Scientist: The target is an M67 family metallopeptidase from Cyclobacterium, possibly just one domain of it.

Target sequence: MVYLEENTLREILDLVEKIPEETCGFLLGTAGKQDKKIVTFKAVKNVSKKNKIQKYEISPKDYLMAEKAASENKMALLGIYHTHLNWPAIPSETDRLAAFPNLSYIIISLKDQVFSDIKSWQLTSNLTFKEEKIVLNKI

Starting nanobody, numbered sequentially along the chain: QVQLQESGGGLVQPGGSLRLSCAASGFTISLLEMRWYRQAPGEEREFVAFILAGSDSTNYADSVKGRFTISRDNGKNTLYLQMNSLKPEDTAVYFCVAVLAPGNSSWGQGTQVTVSS

In silico complex, binder last:
């Protein structure tokens, strides 16, 4: 399960709504046996060269720096969020093929640049995505 | 520039063996998670095997466990896939993949493996 506070989701939405390209960022927090608690996030540049409307890419440098920064603050890099523009919150083949097994992938679907749906996905040991439950905590 | 070049594909009889190679340039192979994928005509790309950076821990698709072995030679900066006990169902284009970051992977051109009597 992935635990996400409604305030954290609102902060992410404030950054990603009204942007006409796919955006992405890191999800940071703590992990238990089967649960992840998202404590904060950090937006990151989508470095896709050709198609930012349907694709995101994260630079290897930014990924490494985020992992190190999380560790230095006694947190873990738990996952990635990215947006889909007028598409369901379902991972594409491209999303699957460039995903890491231990990360949660939160997909935020925007319909006409406004929040429509959110789902979380985790790569299985066979590198196929399985939906994982998001628990939205009020407060 | 990250570049990957596969070789070693070909035609082989059922029960035969092939060893695929993937020569890497522009990065050090031991620093990245490396994967083999395959794609049969008209199908989506299917996971075959991966090897983790650093630890060299490996994993395999259920369909190839016990028959295929992923390995690397850091001195040659080369990834391998040893394929034994090949079956007609293994017929596909095999791709070497480096996973650089989330949403960011580099792919080789692929090498054809055909298993036919």
């Amino acid at each position: 399960m992935v635990y996400l506070e409604e305030n954290t989701l609102r902060e992410i939405l404030d950054l990603v709504e009204k942007i006409p390209e796919e955006t992405c960022g890191f999800l940071l927090g703590t992990a238990g046996k089967q649960d992840k608690k998202i404590v904060t996030f950090k937006a990151v540049k989508n470095v896709s060269k050709k198609n930012k409307i349907q694709k995101y890419e994260i630079s290897p440098k930014d990924y490494l720096m985020a992992e190190k920064a999380a560790s230095e603050n006694k947190m873990a890099l738990l996952g990635i969020y990215h947006t889909h523009l007028n598409w369901p919150a379902i991972p594409s083949e491209t999303d699957r093929l460039a995903a890491f097994p231990n990360l949660s992938y939160i997909i935020i679907s925007l319909k006409d640049q406004v929040f429509s749906d959110i789902k979380s996905w985790q790569l299985t040991s066979n590198l196929t995505f399985k939906e994982e439950k998001i628990v939205l905590n009020k407060i | 520039q990250v570049q990957l070049q596969e070789s070693g594909g070909g035609l082989v009889q059922p029960g035969g063996s092939l060893r695929l190679s993937c020569a890497a340039s522009g990065f050090t192979i031991s620093l990245l998670e490396m994967r083999w994928y395959r794609q049969a005509p008209g199908e989506e790309r299917e996971f075959v095997a991966f090897i983790l950076a650093g630890s060299d821990s490996t994993n395999y698709a259920d369909s190839v466990k016990g028959r295929f072995t992923i390995s690397r030679d850091n001195g040659k900066n080369t990834l391998y896939l040893q394929m034994n006990s090949l079956k007609p169902e293994d017929t596909a284009v095999y791709f070497c993949v480096a996973v650089l970051a989330p949403g960011n992977s580099s792919w080789g051109q692929g090498t054809q493996v055909t298993v036919s009597s």

Colleague: All structures and binding changes here are computed, not measured, and reflect how a structure prediction model rates each variant's interface.

Scientist: What does Ala101Asn do in the binder's CDR3?

Colleague: It is predicted to weaken binding. Ala101 rests against Tyr63 in a target helix, and with asparagine the model finds no reliable placement for the nanobody. A small nonpolar group probably suits that aromatic surface better than a larger, polar amide.

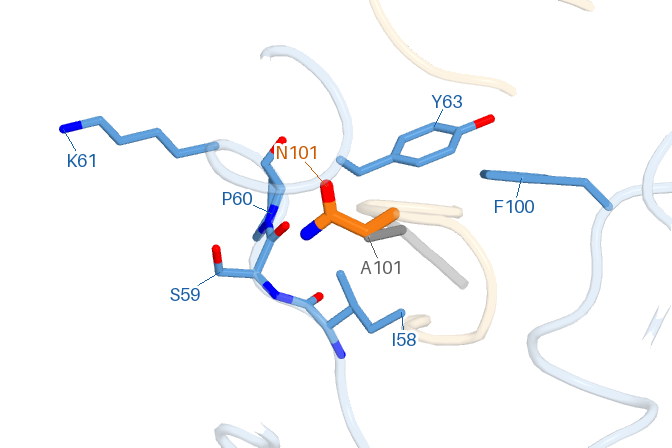
Ala101Asn is laid onto the earlier pose near target Pro60, Tyr63 and Phe100, with the old side chain gray, the new one orange and target residues blue. The close-ups each come from a single predicted structure, whose polar contacts are dashed; the discussion ignores those that don't recur across predictions.

Scientist: And Pro102Arg, next door?

Colleague: The calculation disfavors it. Pro102 nestles against target Tyr63, Ile80 and Phe100 and makes a backbone hydrogen bond with target Ile58. With arginine, the pose becomes uncertain. A long, charged chain seems a poor substitute for a compact ring in this hydrophobic site.

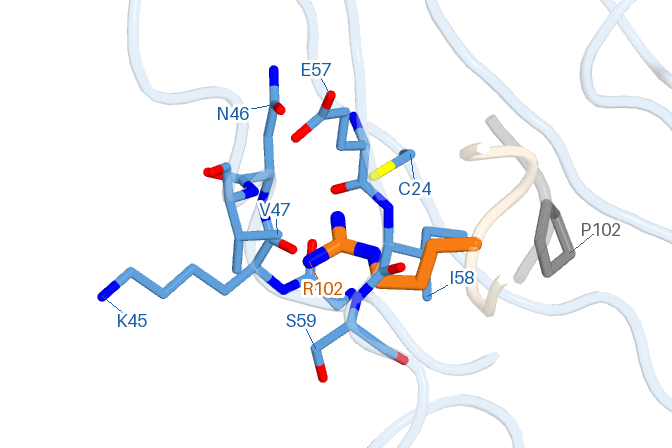
Pro102Arg is laid onto the earlier pose near target Glu57, Ile58 and Ser59.

Scientist: How does Ser105Ala fare, further along CDR3?

Colleague: It is predicted to strengthen binding and is carried forward. Serine only grazes target Leu97 and Ala98, whereas alanine sits snugly against Ala98. Removing the hydroxyl plausibly gives a better match to this nonpolar stretch of helix.

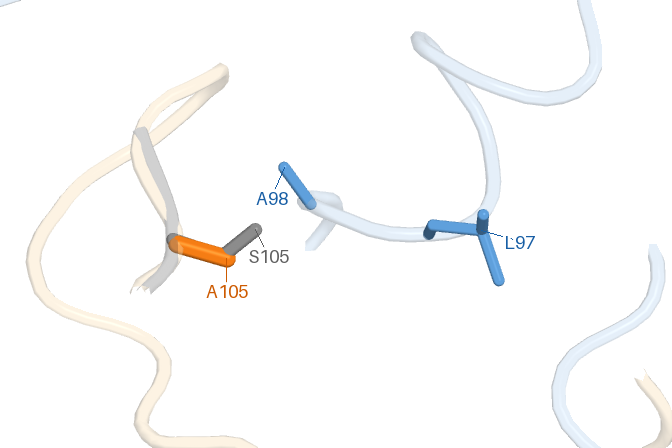
Ser105Ala is shown beside target Leu97 and Ala98.

Scientist: What about Phe50Leu in CDR2 together with Pro102Val?

Colleague: The pair is predicted to be severely damaging. Binder Phe50 lies against target Leu127, and Pro102 occupies its hydrophobic site, but the double variant has no dependable pose. Both replacements are nonpolar, so shape may matter, though this trial cannot apportion the loss between them.

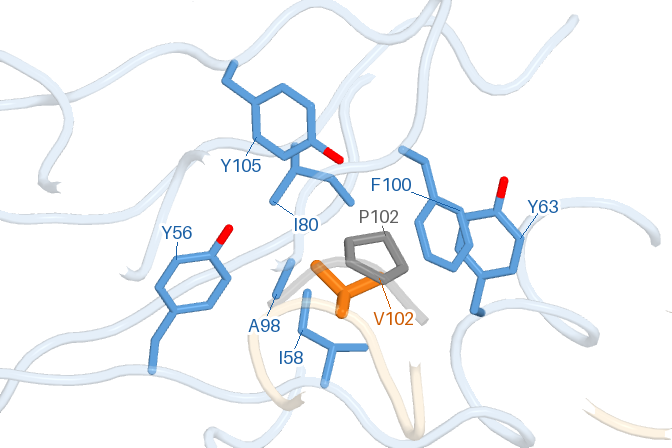
Pro102Val is shown among target Ile58, Tyr63, Ile80 and Phe100.

Scientist: Does Ser30Arg in CDR1 change anything?

Colleague: It is predicted to be tolerated, with essentially no change, so serine stays. Neither residue keeps a contact with the target, which presumably leaves the added charge without a partner.

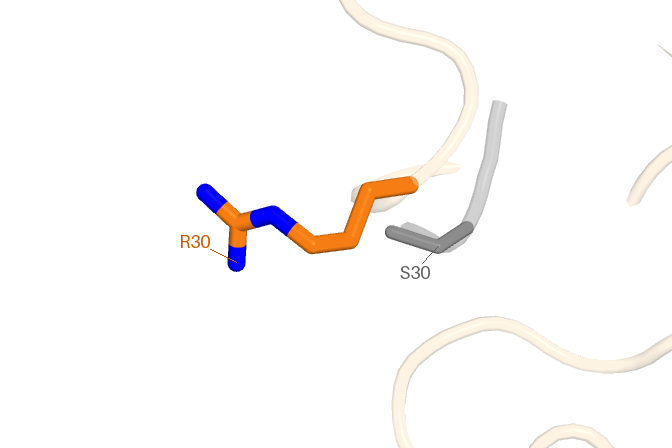
Ser30Arg is shown with no target residue close enough to draw.

Scientist: And Arg35Thr, also in CDR1?

Colleague: That mutation is disfavored by the calculation. Arg35 hydrogen-bonds to the backbone of target Leu97 and Ala99 and leans on Leu127. Threonine loses both bonds and only brushes Leu127. It is probably too short to reach the backbone oxygens available to arginine.

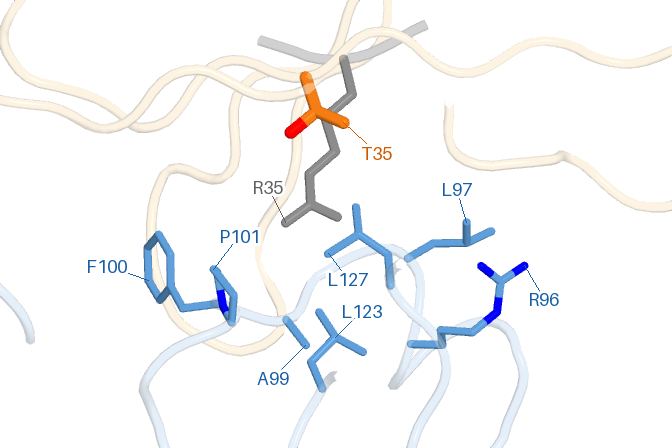
Arg35Thr is shown near target Leu97, Ala99 and Leu127.

Scientist: What happens with Leu32Tyr in the same loop?

Colleague: Predicted binding is about the same, and the best design so far keeps leucine. Neither side chain engages the target consistently, so the aromatic ring has no evident role at this interface.

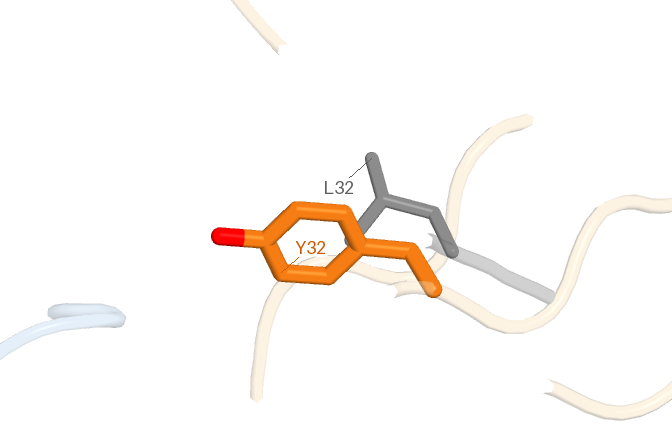
Leu32Tyr is shown without any target residue in drawing range.

Scientist: How about its neighbor, with Glu33Val?

Colleague: Binding is predicted to weaken sharply. Binder Glu33 makes only glancing contact with target Phe100 and Pro101, yet valine leaves the model unable to settle on a pose. Such light contacts don't explain so large an effect. Glutamate might support the binder's own loop structure.

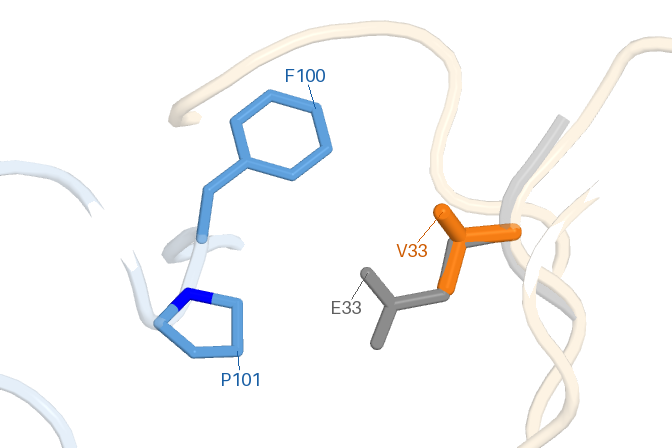
Glu33Val is laid onto the earlier pose beside target Phe100 and Pro101.

Scientist: What comes of Leu52Tyr in CDR2?

Colleague: The calculation favors it, and it joins the best design so far. Neither leucine nor tyrosine holds a contact with the target, but framework Arg45 gains one with target Leu97 relative to the preceding best. Any benefit appears indirect, perhaps through how the nanobody sits.

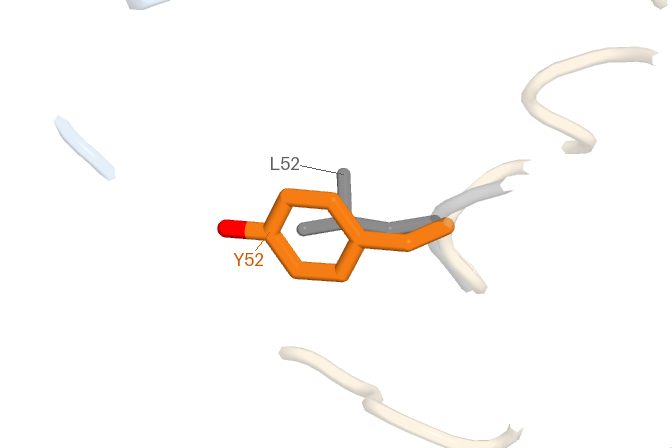
Leu52Tyr is shown with no target residue near enough to include.

Scientist: Suppose Leu31Glu in CDR1 is combined with Val99Ile in CDR3?

Colleague: Together they are predicted to be advantageous, and both are kept. Binder position 31 stays clear of the target. Val99 contacts target Ala98 and Phe100, while isoleucine contacts just Phe100. Elsewhere, binder Glu33 settles against target Phe100, Phe50 meets target Pro101, and Tyr37 gains a hydrogen bond to the target's Leu97 backbone. The fit may tighten broadly, but this trial cannot credit either mutation alone.

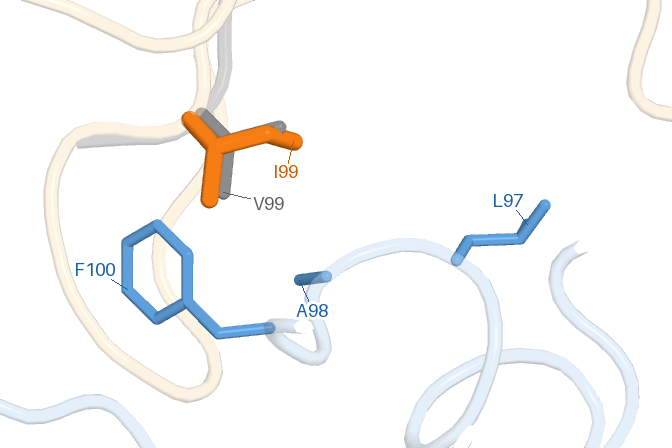
Val99Ile is shown with target Leu97, Ala98 and Phe100.

Scientist: And Leu100Phe in the binder's CDR3?

Colleague: It is favored by the calculation and is retained. Leucine skims target Pro60 and Tyr63, and phenylalanine skims only Pro60. Binder Glu33 also loses its close contact with the target's Phe100, so the contacts don't account for the gain.

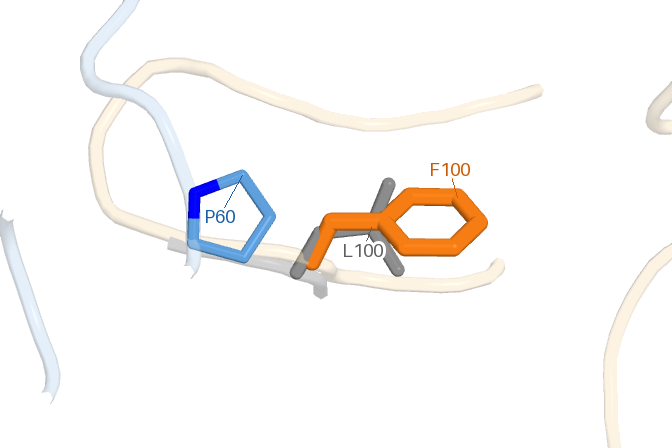
Binder Leu100Phe is shown next to target Pro60.

Scientist: What does Phe50Trp do in CDR2?

Colleague: It is predicted to be damaging. Phe50 rests on Leu127 in a target strand, and tryptophan fails to maintain that contact. Framework Glu44 also loses a salt bridge with target Arg96. The larger ring may fit poorly and shift the binder.

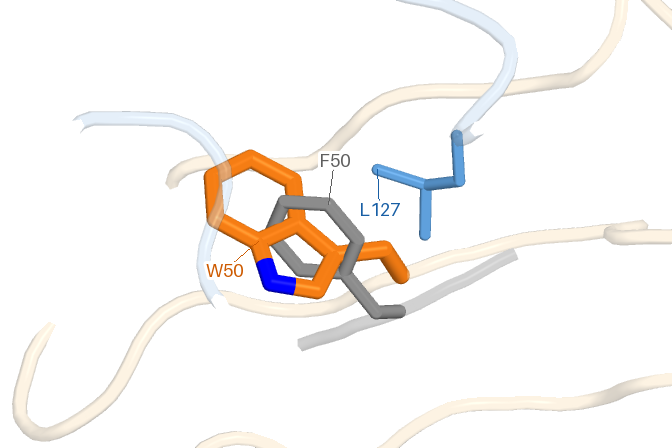
Phe50Trp is shown beside target Leu127.

Scientist: And Phe50Val at the same position?

Colleague: The calculation strongly disfavors it. The contact with target Leu127 disappears, along with the hydrogen bond from binder Tyr37 to the target's Leu97 backbone. Valine is probably too short. With both a larger and a smaller residue faring worse, phenylalanine seems well matched to the space.

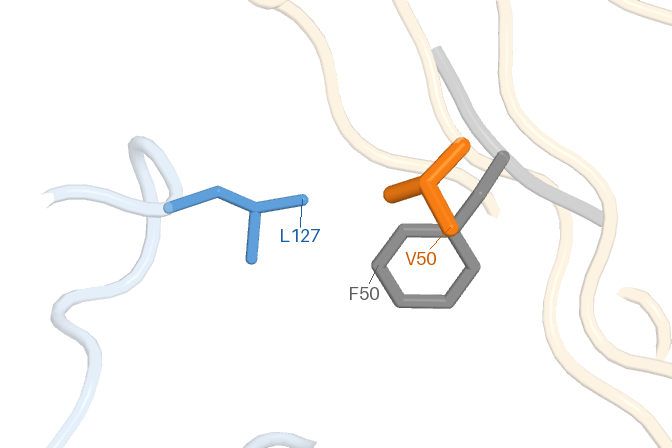
Phe50Val is shown beside target Leu127.

Scientist: How does Pro102Leu turn out?

Colleague: It is predicted to weaken binding greatly. Proline contacts target Tyr63, Ile80 and Phe100 and bonds through its backbone to Ile58, while leucine yields no trustworthy pose. Taken with the arginine and valine variants, this suggests that hydrophobicity is not enough. Proline's ring may both fit the site and hold CDR3 in shape.

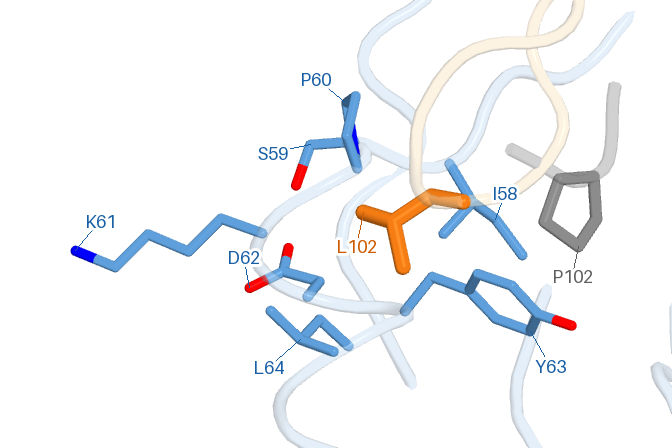
Pro102Leu is laid onto the earlier pose near target Ile58, Pro60 and Tyr63.

Scientist: What about Leu32Tyr on the best design so far?

Colleague: This time it is predicted to strengthen binding, and it is adopted. Position 32 still has no lasting target contact, but neighboring Glu33 regains its hold on target Phe100. The binder has changed at positions 31, 52, 99 and 100 since the earlier trial, so tyrosine's effect appears to depend on its surroundings.

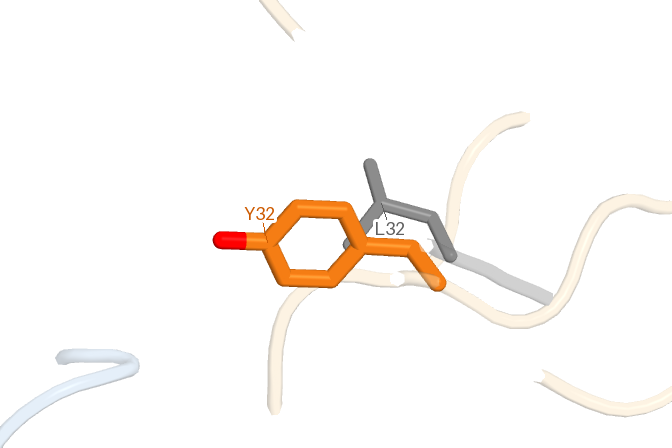
Leu32Tyr is shown in the updated binder, with no target residue close enough to draw.

Scientist: And Ile99Val, restoring the starting residue?

Colleague: The reversal is disfavored by the calculation, so isoleucine stays. Both residues contact target Phe100, leaving the difference unexplained by contacts alone, though isoleucine's extra carbon may fill the space better. This isolates a benefit of isoleucine in this background, while Leu31Glu remains untested by itself.

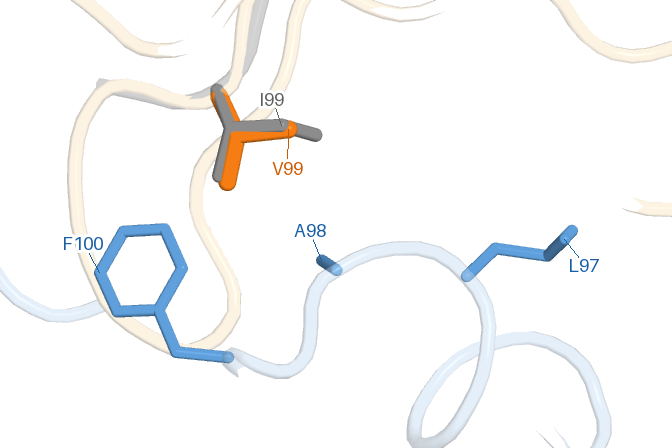
Ile99Val is shown with target Leu97, Ala98 and Phe100.

Scientist: Which design comes out best overall?

Colleague: The one carrying Leu31Glu, Leu32Tyr, Leu52Tyr, Val99Ile, Leu100Phe and Ser105Ala. It is predicted to bind far better than the starting nanobody, and its modelled interface is confident.

Final sequence: QVQLQESGGGLVQPGGSLRLSCAASGFTISEYEMRWYRQAPGEEREFVAFIYAGSDSTNYADSVKGRFTISRDNGKNTLYLQMNSLKPEDTAVYFCVAIFAPGNASWGQGTQVTVSS

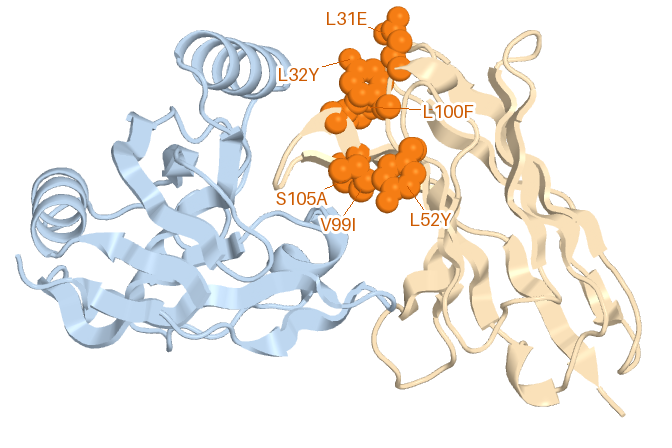
The whole final complex shows the target in pale blue, the binder in pale orange and side chains that differ from the start as orange spheres.

Scientist: So what does this target want from a binder?

Colleague: The predictions favor close nonpolar fits backed by hydrogen bonds to the target's backbone. In CDR3, that means Pro102 against target Tyr63, Ile80 and Phe100, small alanines at 101 and 105, and Ile99 against target Phe100. Binder residues 102 and 104 bond to the backbone of target Ile58, and Gly103 to that of Ala98. Outside CDR3, the calculation prefers the long reach of Arg35 to the target backbone, Phe50 against target Leu127, and Glu33 beside target Phe100.

The framework also contributes, although no trial mutates it. Binder Tyr37, Arg45 and Trp107 surround target Leu97, Glu44 pairs with target Arg96, and Phe47 and Asp62 meet target Asn126. The binder's Tyr32, Tyr52 and Phe100 are favored despite little or no direct contact, and at least Tyr32 depends on context.

On these predictions, the changes to avoid in the binder are replacing Pro102, putting a larger polar residue at 101, shortening Arg35, swapping Glu33 for valine, and making Phe50 either larger or smaller.